# Designing a minibinder against an EfeO-type cupredoxin-like protein

The starting design is a helical minibinder of 90 residues that sits against the loops of its target, a bacterial EfeO-type cupredoxin-like domain-containing protein. Every structure and effect described here is computed, not measured.

Target sequence: MKSDDLDTQGAQRRALLGRVAVAAAGMIVFGAPWRAGAAQTNAVHIDNFTFSPATLTVKAGETVTWTNRDDEPHTVTSAATPRVFASGALDTDGTYAFTFDKPGTYPYFCAIHPHMTGVIVVK

Starting binder: DKYDFLKKIFNYVIREYGAKNYERAFDIFIYYVENGRLPDDFYDEDFDDDDEEILEILISIYRRLKRKLGSEEEAKVKVLEYFLKGFFAQ

On the binder's third helix, Asp50 and Glu53 pair with target Arg83, Ile57 and Ile61 supply nonpolar packing, and Arg64 pairs with target Asp91. Binder Tyr82 and Lys85 meet target Glu72, while binder Tyr22 hydrogen-bonds to the backbone of target Ala111.

All edits are to the binder. Each variant is built from and compared with the baseline, the best design so far.

## The charged contacts and the tyrosines

Problem: Does changing glutamate 53 to methionine and arginine 64 to asparagine leave predicted affinity intact?

Solution: Yes, predicted affinity is about the same, and the baseline stays. Met53 gives up the salt bridge to target Arg83 but rests against it and target Thr77. Asn64 loses target Ala89 and holds target Asp91 through a hydrogen bond instead of a salt bridge. The new contacts may offset the lost ones.

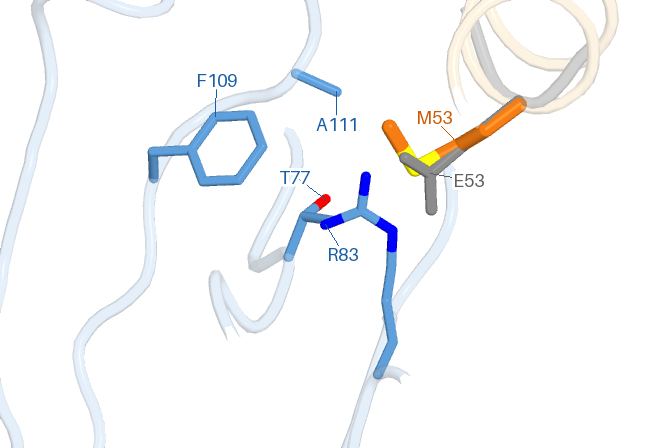
Glutamate 53 to methionine, with the old side chain gray, the new one orange, and target Thr77 and Arg83 blue. Each close-up shows one of several predicted models, with close polar atoms joined by dashes; the discussion ignores those that don't recur across predictions.

Problem: Does changing tyrosine 82 to methionine and lysine 85 to valine reduce predicted binding?

Solution: Yes, predicted binding falls sharply. Met82 loses the tyrosine's contact with target Glu72, Val85 touches that glutamate but cannot pair with its charge, and the binder shifts. Both edits plausibly loosen the hold on the same acidic residue.

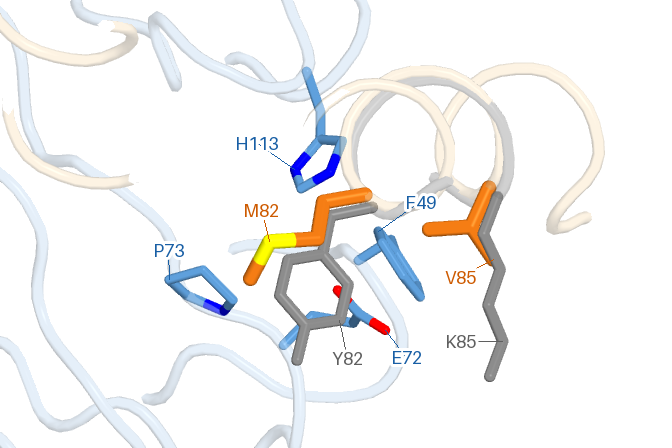
Tyrosine 82 to methionine and lysine 85 to valine, beside target Phe49, Glu72, Pro73 and His113.

Problem: Would one expect glutamate 53 to arginine with lysine 85 to isoleucine to lower predicted binding?

Solution: Yes, binding is predicted to be much weaker. Arg53 puts a positive charge beside target Arg83, where a salt bridge used to be. Ile85 still touches target Phe49 and Glu72 but loses its charge pairing. Repulsion and lost attraction may both contribute.

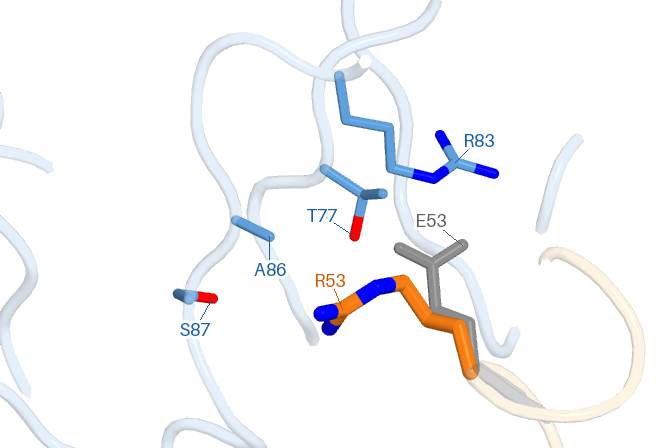
Glutamate 53 to arginine, near target Thr77 and Arg83.

Problem: Does modelled affinity survive serine 60 to threonine with tyrosine 82 to leucine?

Solution: No, modelled affinity drops. Ser60 only grazes target Ala89, whereas Thr60 meets target Ala23, outside the main site. Leu82 retains target Pro73 and the backbone hydrogen bond to target His113 but misses target Glu72, perhaps because it lacks the ring's reach.

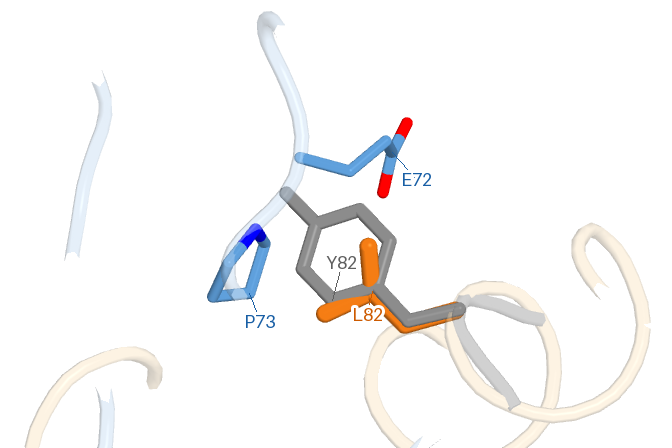
Tyrosine 82 to leucine, beside target Glu72 and Pro73.

Problem: Does changing tyrosine 22 to phenylalanine and glutamine 90 to glycine reduce computed binding?

Solution: Yes, computed binding is greatly reduced. Lacking a hydroxyl, Phe22 loses the hydrogen bond to target Ala111, and it leaves target Pro114 for Phe109. Gly90 gives up only glancing contacts. The hydroxyl is a likely factor, though the paired edit prevents a firm assignment.

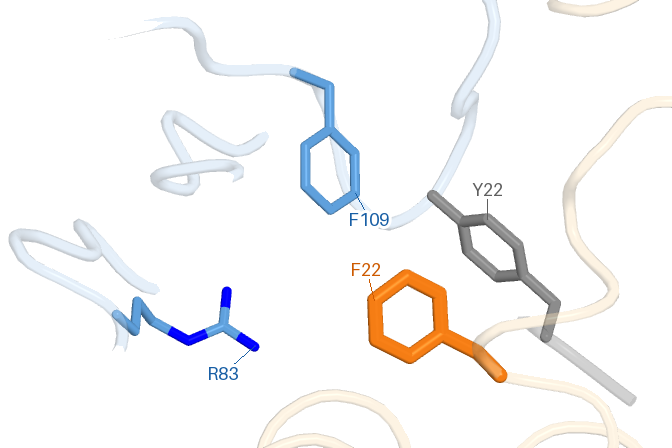
Tyrosine 22 to phenylalanine, with target Arg83 and Phe109.

Problem: Would one expect arginine 64 to methionine with phenylalanine 87 to arginine to weaken modelled binding?

Solution: Yes, modelled binding is far weaker. Met64 lies against target Pro73, Ala89 and Asp91 without arginine's polar bonds, and Arg87 finds no lasting partner. Binder Tyr22 and Asp50 also lose their contacts. Since an earlier variant tolerates losing Arg64, these wider losses may matter more.

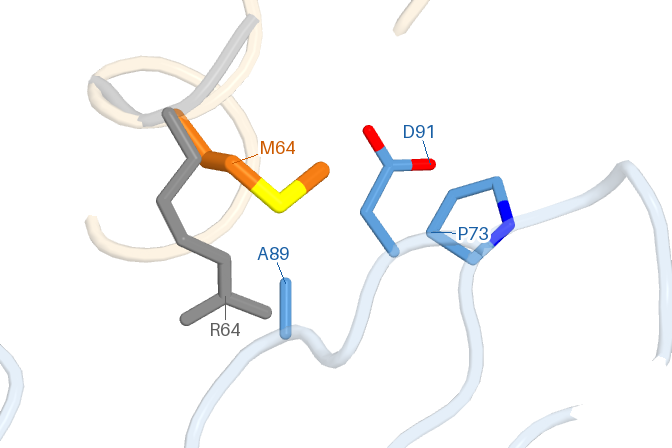
Arginine 64 to methionine, beside target Pro73, Ala89 and Asp91.

Problem: Is predicted affinity intact after tyrosine 22 to methionine and glutamate 53 to glutamine?

Solution: No, predicted affinity declines. Met22 keeps target Pro114 but loses the hydrogen bond to target Ala111. Gln53 replaces the salt bridge to target Arg83 with a hydrogen bond. The earlier tolerance of neutral Met53 points tentatively to position 22.

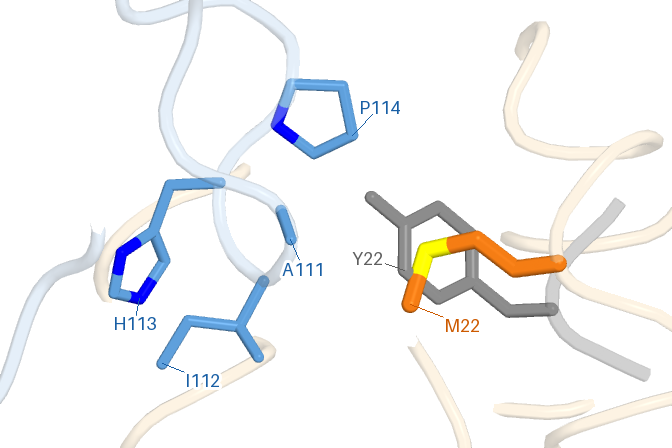
Tyrosine 22 to methionine, near target Ala111 and Pro114.

## The third helix and its neighbours

Problem: Does changing serine 60 to glutamate and isoleucine 61 to leucine reduce predicted binding?

Solution: No, predicted binding increases, and both edits enter the baseline. Glu60 hydrogen-bonds to the backbone of target Ala89, a residue the short serine hardly reaches. Leu61 keeps target Pro73 and Ala89 and adds Ile112. Meanwhile, binder Glu53 trades its salt bridge for a hydrogen bond to target Thr77. Longer polar reach and a better nonpolar fit could each help.

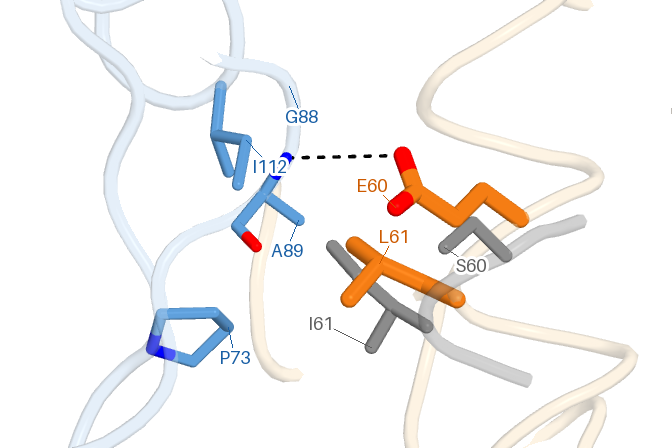
Serine 60 to glutamate and isoleucine 61 to leucine, with target Pro73, Gly88, Ala89 and Ile112.

Problem: Would one expect isoleucine 57 to leucine with glutamate 60 to aspartate to bring predicted binding below this new baseline?

Solution: Yes, a large loss is predicted. Leu57 exchanges target Gly88 for Ala111. Asp60, one carbon shorter than glutamate, loses the hydrogen bond to target Ala89. Both edits preserve chemical character, so shape and length appear to matter here.

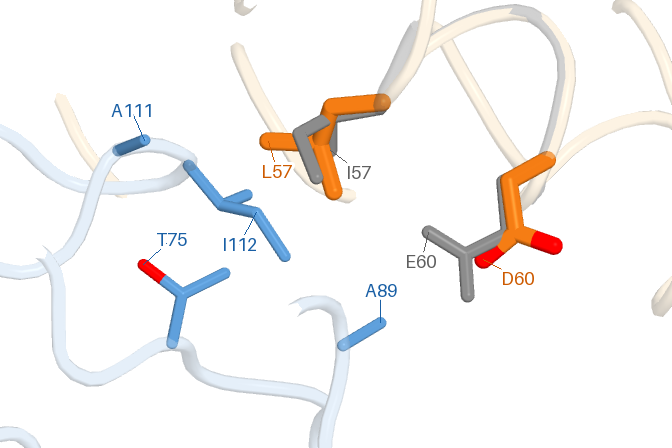
Isoleucine 57 to leucine and glutamate 60 to aspartate, with target Thr75, Ala89, Ala111 and Ile112.

Problem: Does changing glutamate 53 to tyrosine and phenylalanine 83 to isoleucine preserve modelled affinity?

Solution: Yes, modelled affinity roughly holds, and the baseline is unchanged. Tyr53 loses the hydrogen bond to target Thr77 but spreads across target Thr77, Arg83, Ala86 and Ala111 and bonds to the backbone of target Gly88. Ile83 only brushes target Ile112, where phenylalanine packs, and binder Tyr22 and Glu60 lose their hydrogen bonds. Gains and losses seem to cancel.

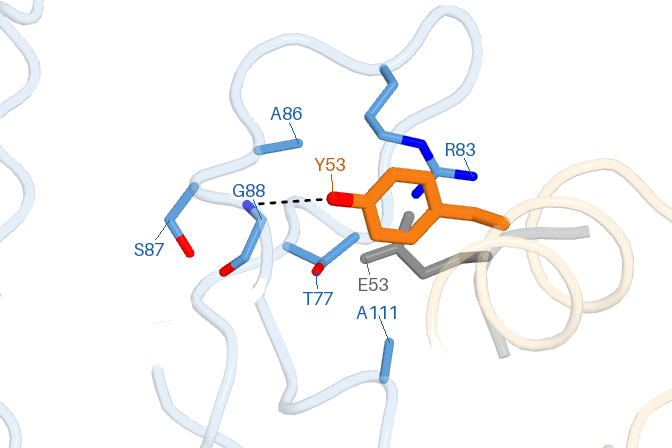
Glutamate 53 to tyrosine, among target Thr77, Arg83, Ala86, Gly88 and Ala111.

Problem: Does changing phenylalanine 42 to tyrosine and tyrosine 82 to leucine lower computed binding?

Solution: Yes, computed binding is lower. Neither residue at position 42 engages the target consistently. Leu82 again loses target Glu72, the binder moves, and its Glu60 lets go of target Ala89. Position 82 is the likelier cause.

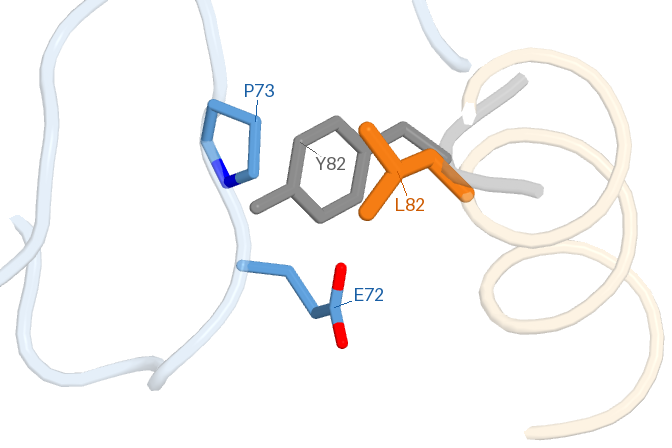
Tyrosine 82 to leucine, with target Glu72 and Pro73.

Problem: Would one expect a variant with tyrosine 22 to valine and leucine 61 to methionine to bind less well?

Solution: Yes, it is predicted to bind much less well. The variant cannot be placed reliably, so its contacts are unknown. Valine's side chain cannot reproduce the tyrosine's hydrogen bond to target Ala111, and flexible methionine may fit less well against target Pro73, Ala89 and Ile112.

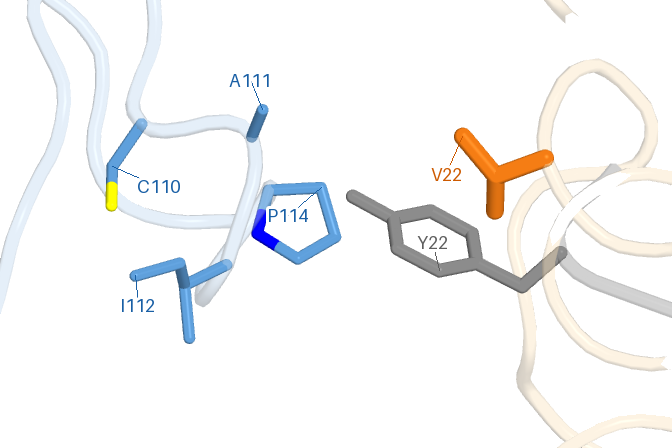
Tyrosine 22 to valine, overlaid on the baseline pose near target Ala111 and Pro114.

Problem: Does changing leucine 61 to isoleucine and glutamine 90 to serine leave predicted affinity intact?

Solution: No, predicted affinity drops steeply. The binder shifts, Ile61 keeps target Pro73 but loses Ala89 and Ile112, and Ser90 loses the glutamine's contact with target His115. Leucine's branching may suit this patch better, although position 90 could share responsibility.

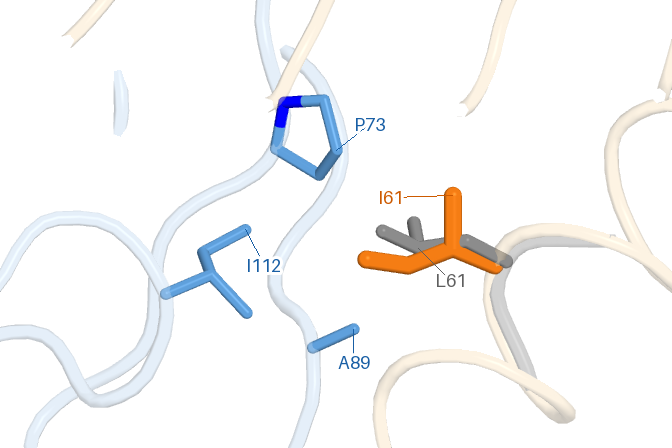
Leucine 61 to isoleucine, with target Pro73, Ala89 and Ile112.

## The binder's loops and adjoining helices

Problem: Does changing isoleucine 9 to leucine and glycine 86 to arginine reduce modelled binding?

Solution: No, modelled binding improves, and both edits join the baseline. Gly86 scarcely meets the target, whereas Arg86 hydrogen-bonds to target Asn48 and lies against target Phe49, as a long chain with a polar tip can. Position 9 has no stable target contact, so arginine probably drives the gain, but it is not tested alone.

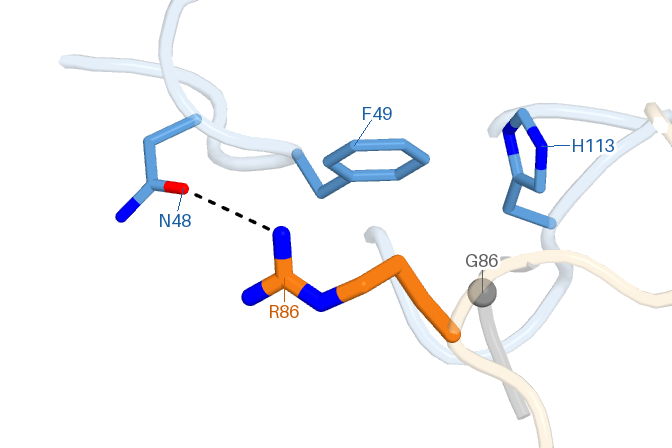
Glycine 86 to arginine, beside target Asn48, Phe49 and His113.

Problem: Would one expect aspartate 50 to leucine with lysine 78 to arginine to weaken computed binding?

Solution: Yes, computed binding is far weaker. Leucine cannot form Asp50's salt bridge with target Arg83, while Lys78 has no regular target partner to lose. The missing charge is a reasonable suspect, but no dependable pose emerges to check it.

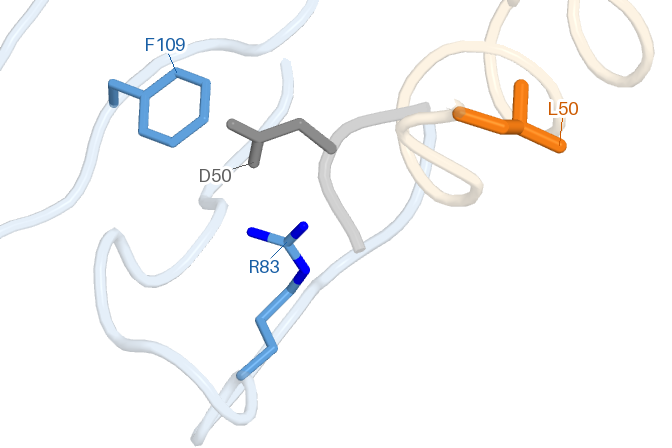
Aspartate 50 to leucine, overlaid on the baseline pose near target Arg83 and Phe109.

Problem: Does computed affinity withstand isoleucine 57 to threonine with tyrosine 82 to leucine?

Solution: No, computed affinity falls a long way. The smaller, more polar Thr57 loses target Thr75 and Gly88 while gaining Ala111, and Leu82 loses target Glu72. The binder also changes position, suggesting that the smaller side chains seat it less well.

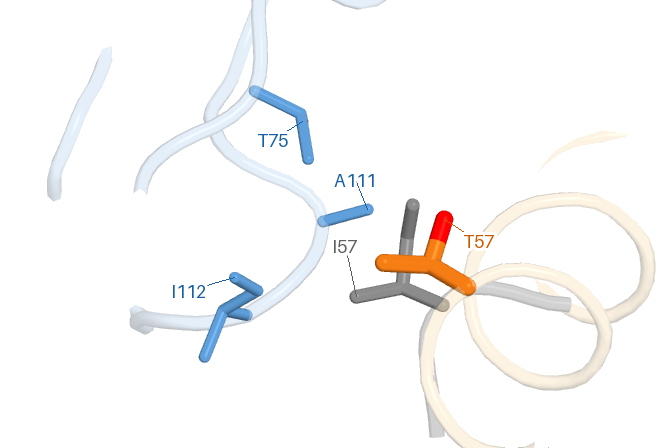
Isoleucine 57 to threonine, with target Thr75, Ala111 and Ile112.

Problem: Does changing glutamate 60 to aspartate and tyrosine 82 to leucine reduce predicted binding?

Solution: Yes, the predicted reduction is large. Asp60 loses the hydrogen bond to target Ala89 and touches target Val20 instead. Leu82 misses target Glu72, and binder Arg86 releases target Asn48. Shortening both side chains may compound the cost.

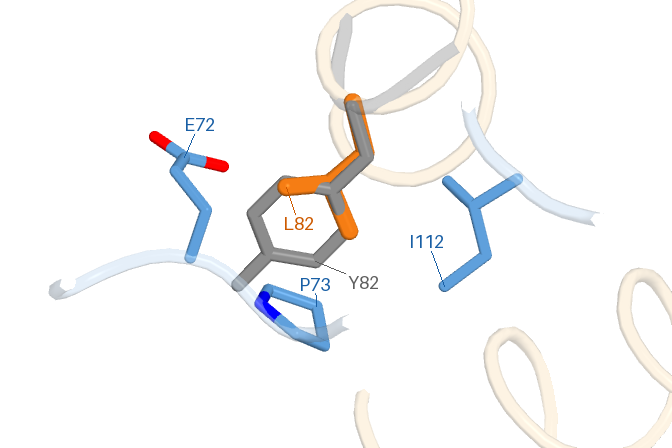
Tyrosine 82 to leucine, near target Glu72, Pro73 and Ile112.

Problem: Would one expect aspartate 48 to serine with tyrosine 82 to leucine to weaken predicted binding?

Solution: Yes, predicted binding is much weaker, and the variant's placement is uncertain. Losing Tyr82's ring against target Glu72 fits the earlier declines. Binder Asp48 has no persistent target contact, however, so the contacts do not explain the size of this one.

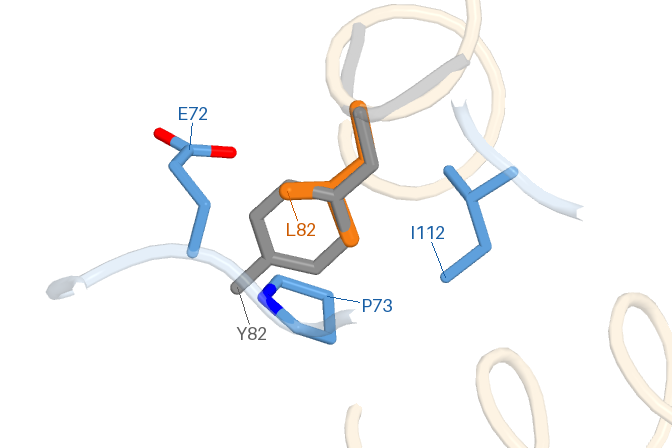
Tyrosine 82 to leucine, overlaid on the baseline pose with target Glu72, Pro73 and Ile112.

## The whole interface

The best design carries isoleucine 9 to leucine, serine 60 to glutamate, isoleucine 61 to leucine and glycine 86 to arginine. It is predicted to bind far better than the start, with a confidently modelled interface.

Final binder: DKYDFLKKLFNYVIREYGAKNYERAFDIFIYYVENGRLPDDFYDEDFDDDDEEILEILIELYRRLKRKLGSEEEAKVKVLEYFLKRFFAQ

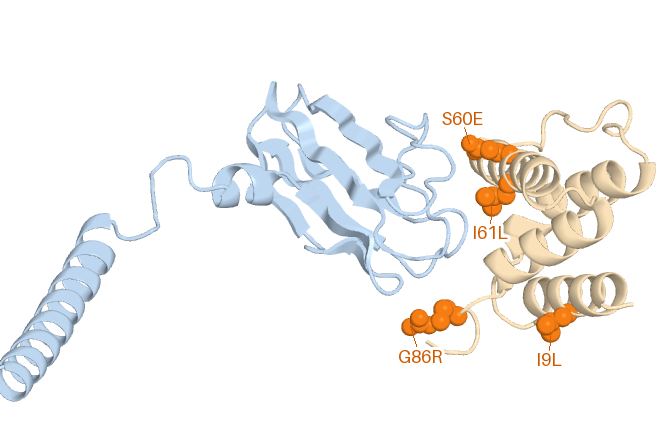
The final complex, with the target pale blue, the binder pale orange and the changed side chains as orange spheres.

Along the binder's third helix, the predictions favor precisely shaped nonpolar residues: isoleucine at 57 against target Thr75, Gly88 and Ile112, and leucine at 61 against target Pro73, Ala89 and Ile112. Around these, they favor aspartate at 50 for target Arg83 and glutamate at 60 to reach the backbone of target Ala89. Binder Arg64 pairs with target Asp91, though one variant tolerates asparagine there. Position 53 also has latitude, accepting methionine or tyrosine alongside other edits.

Elsewhere on the binder, the predictions favor tyrosine at 22 for the backbone of target Ala111, tyrosine at 82 with lysine at 85 for target Glu72, and arginine at 86 for target Asn48 and Phe49.

They argue against replacing either tyrosine, shortening Glu60, removing the charge at 50 or 85, and placing a positive charge beside target Arg83. Because every variant carries two edits, each preference for a single position remains an inference.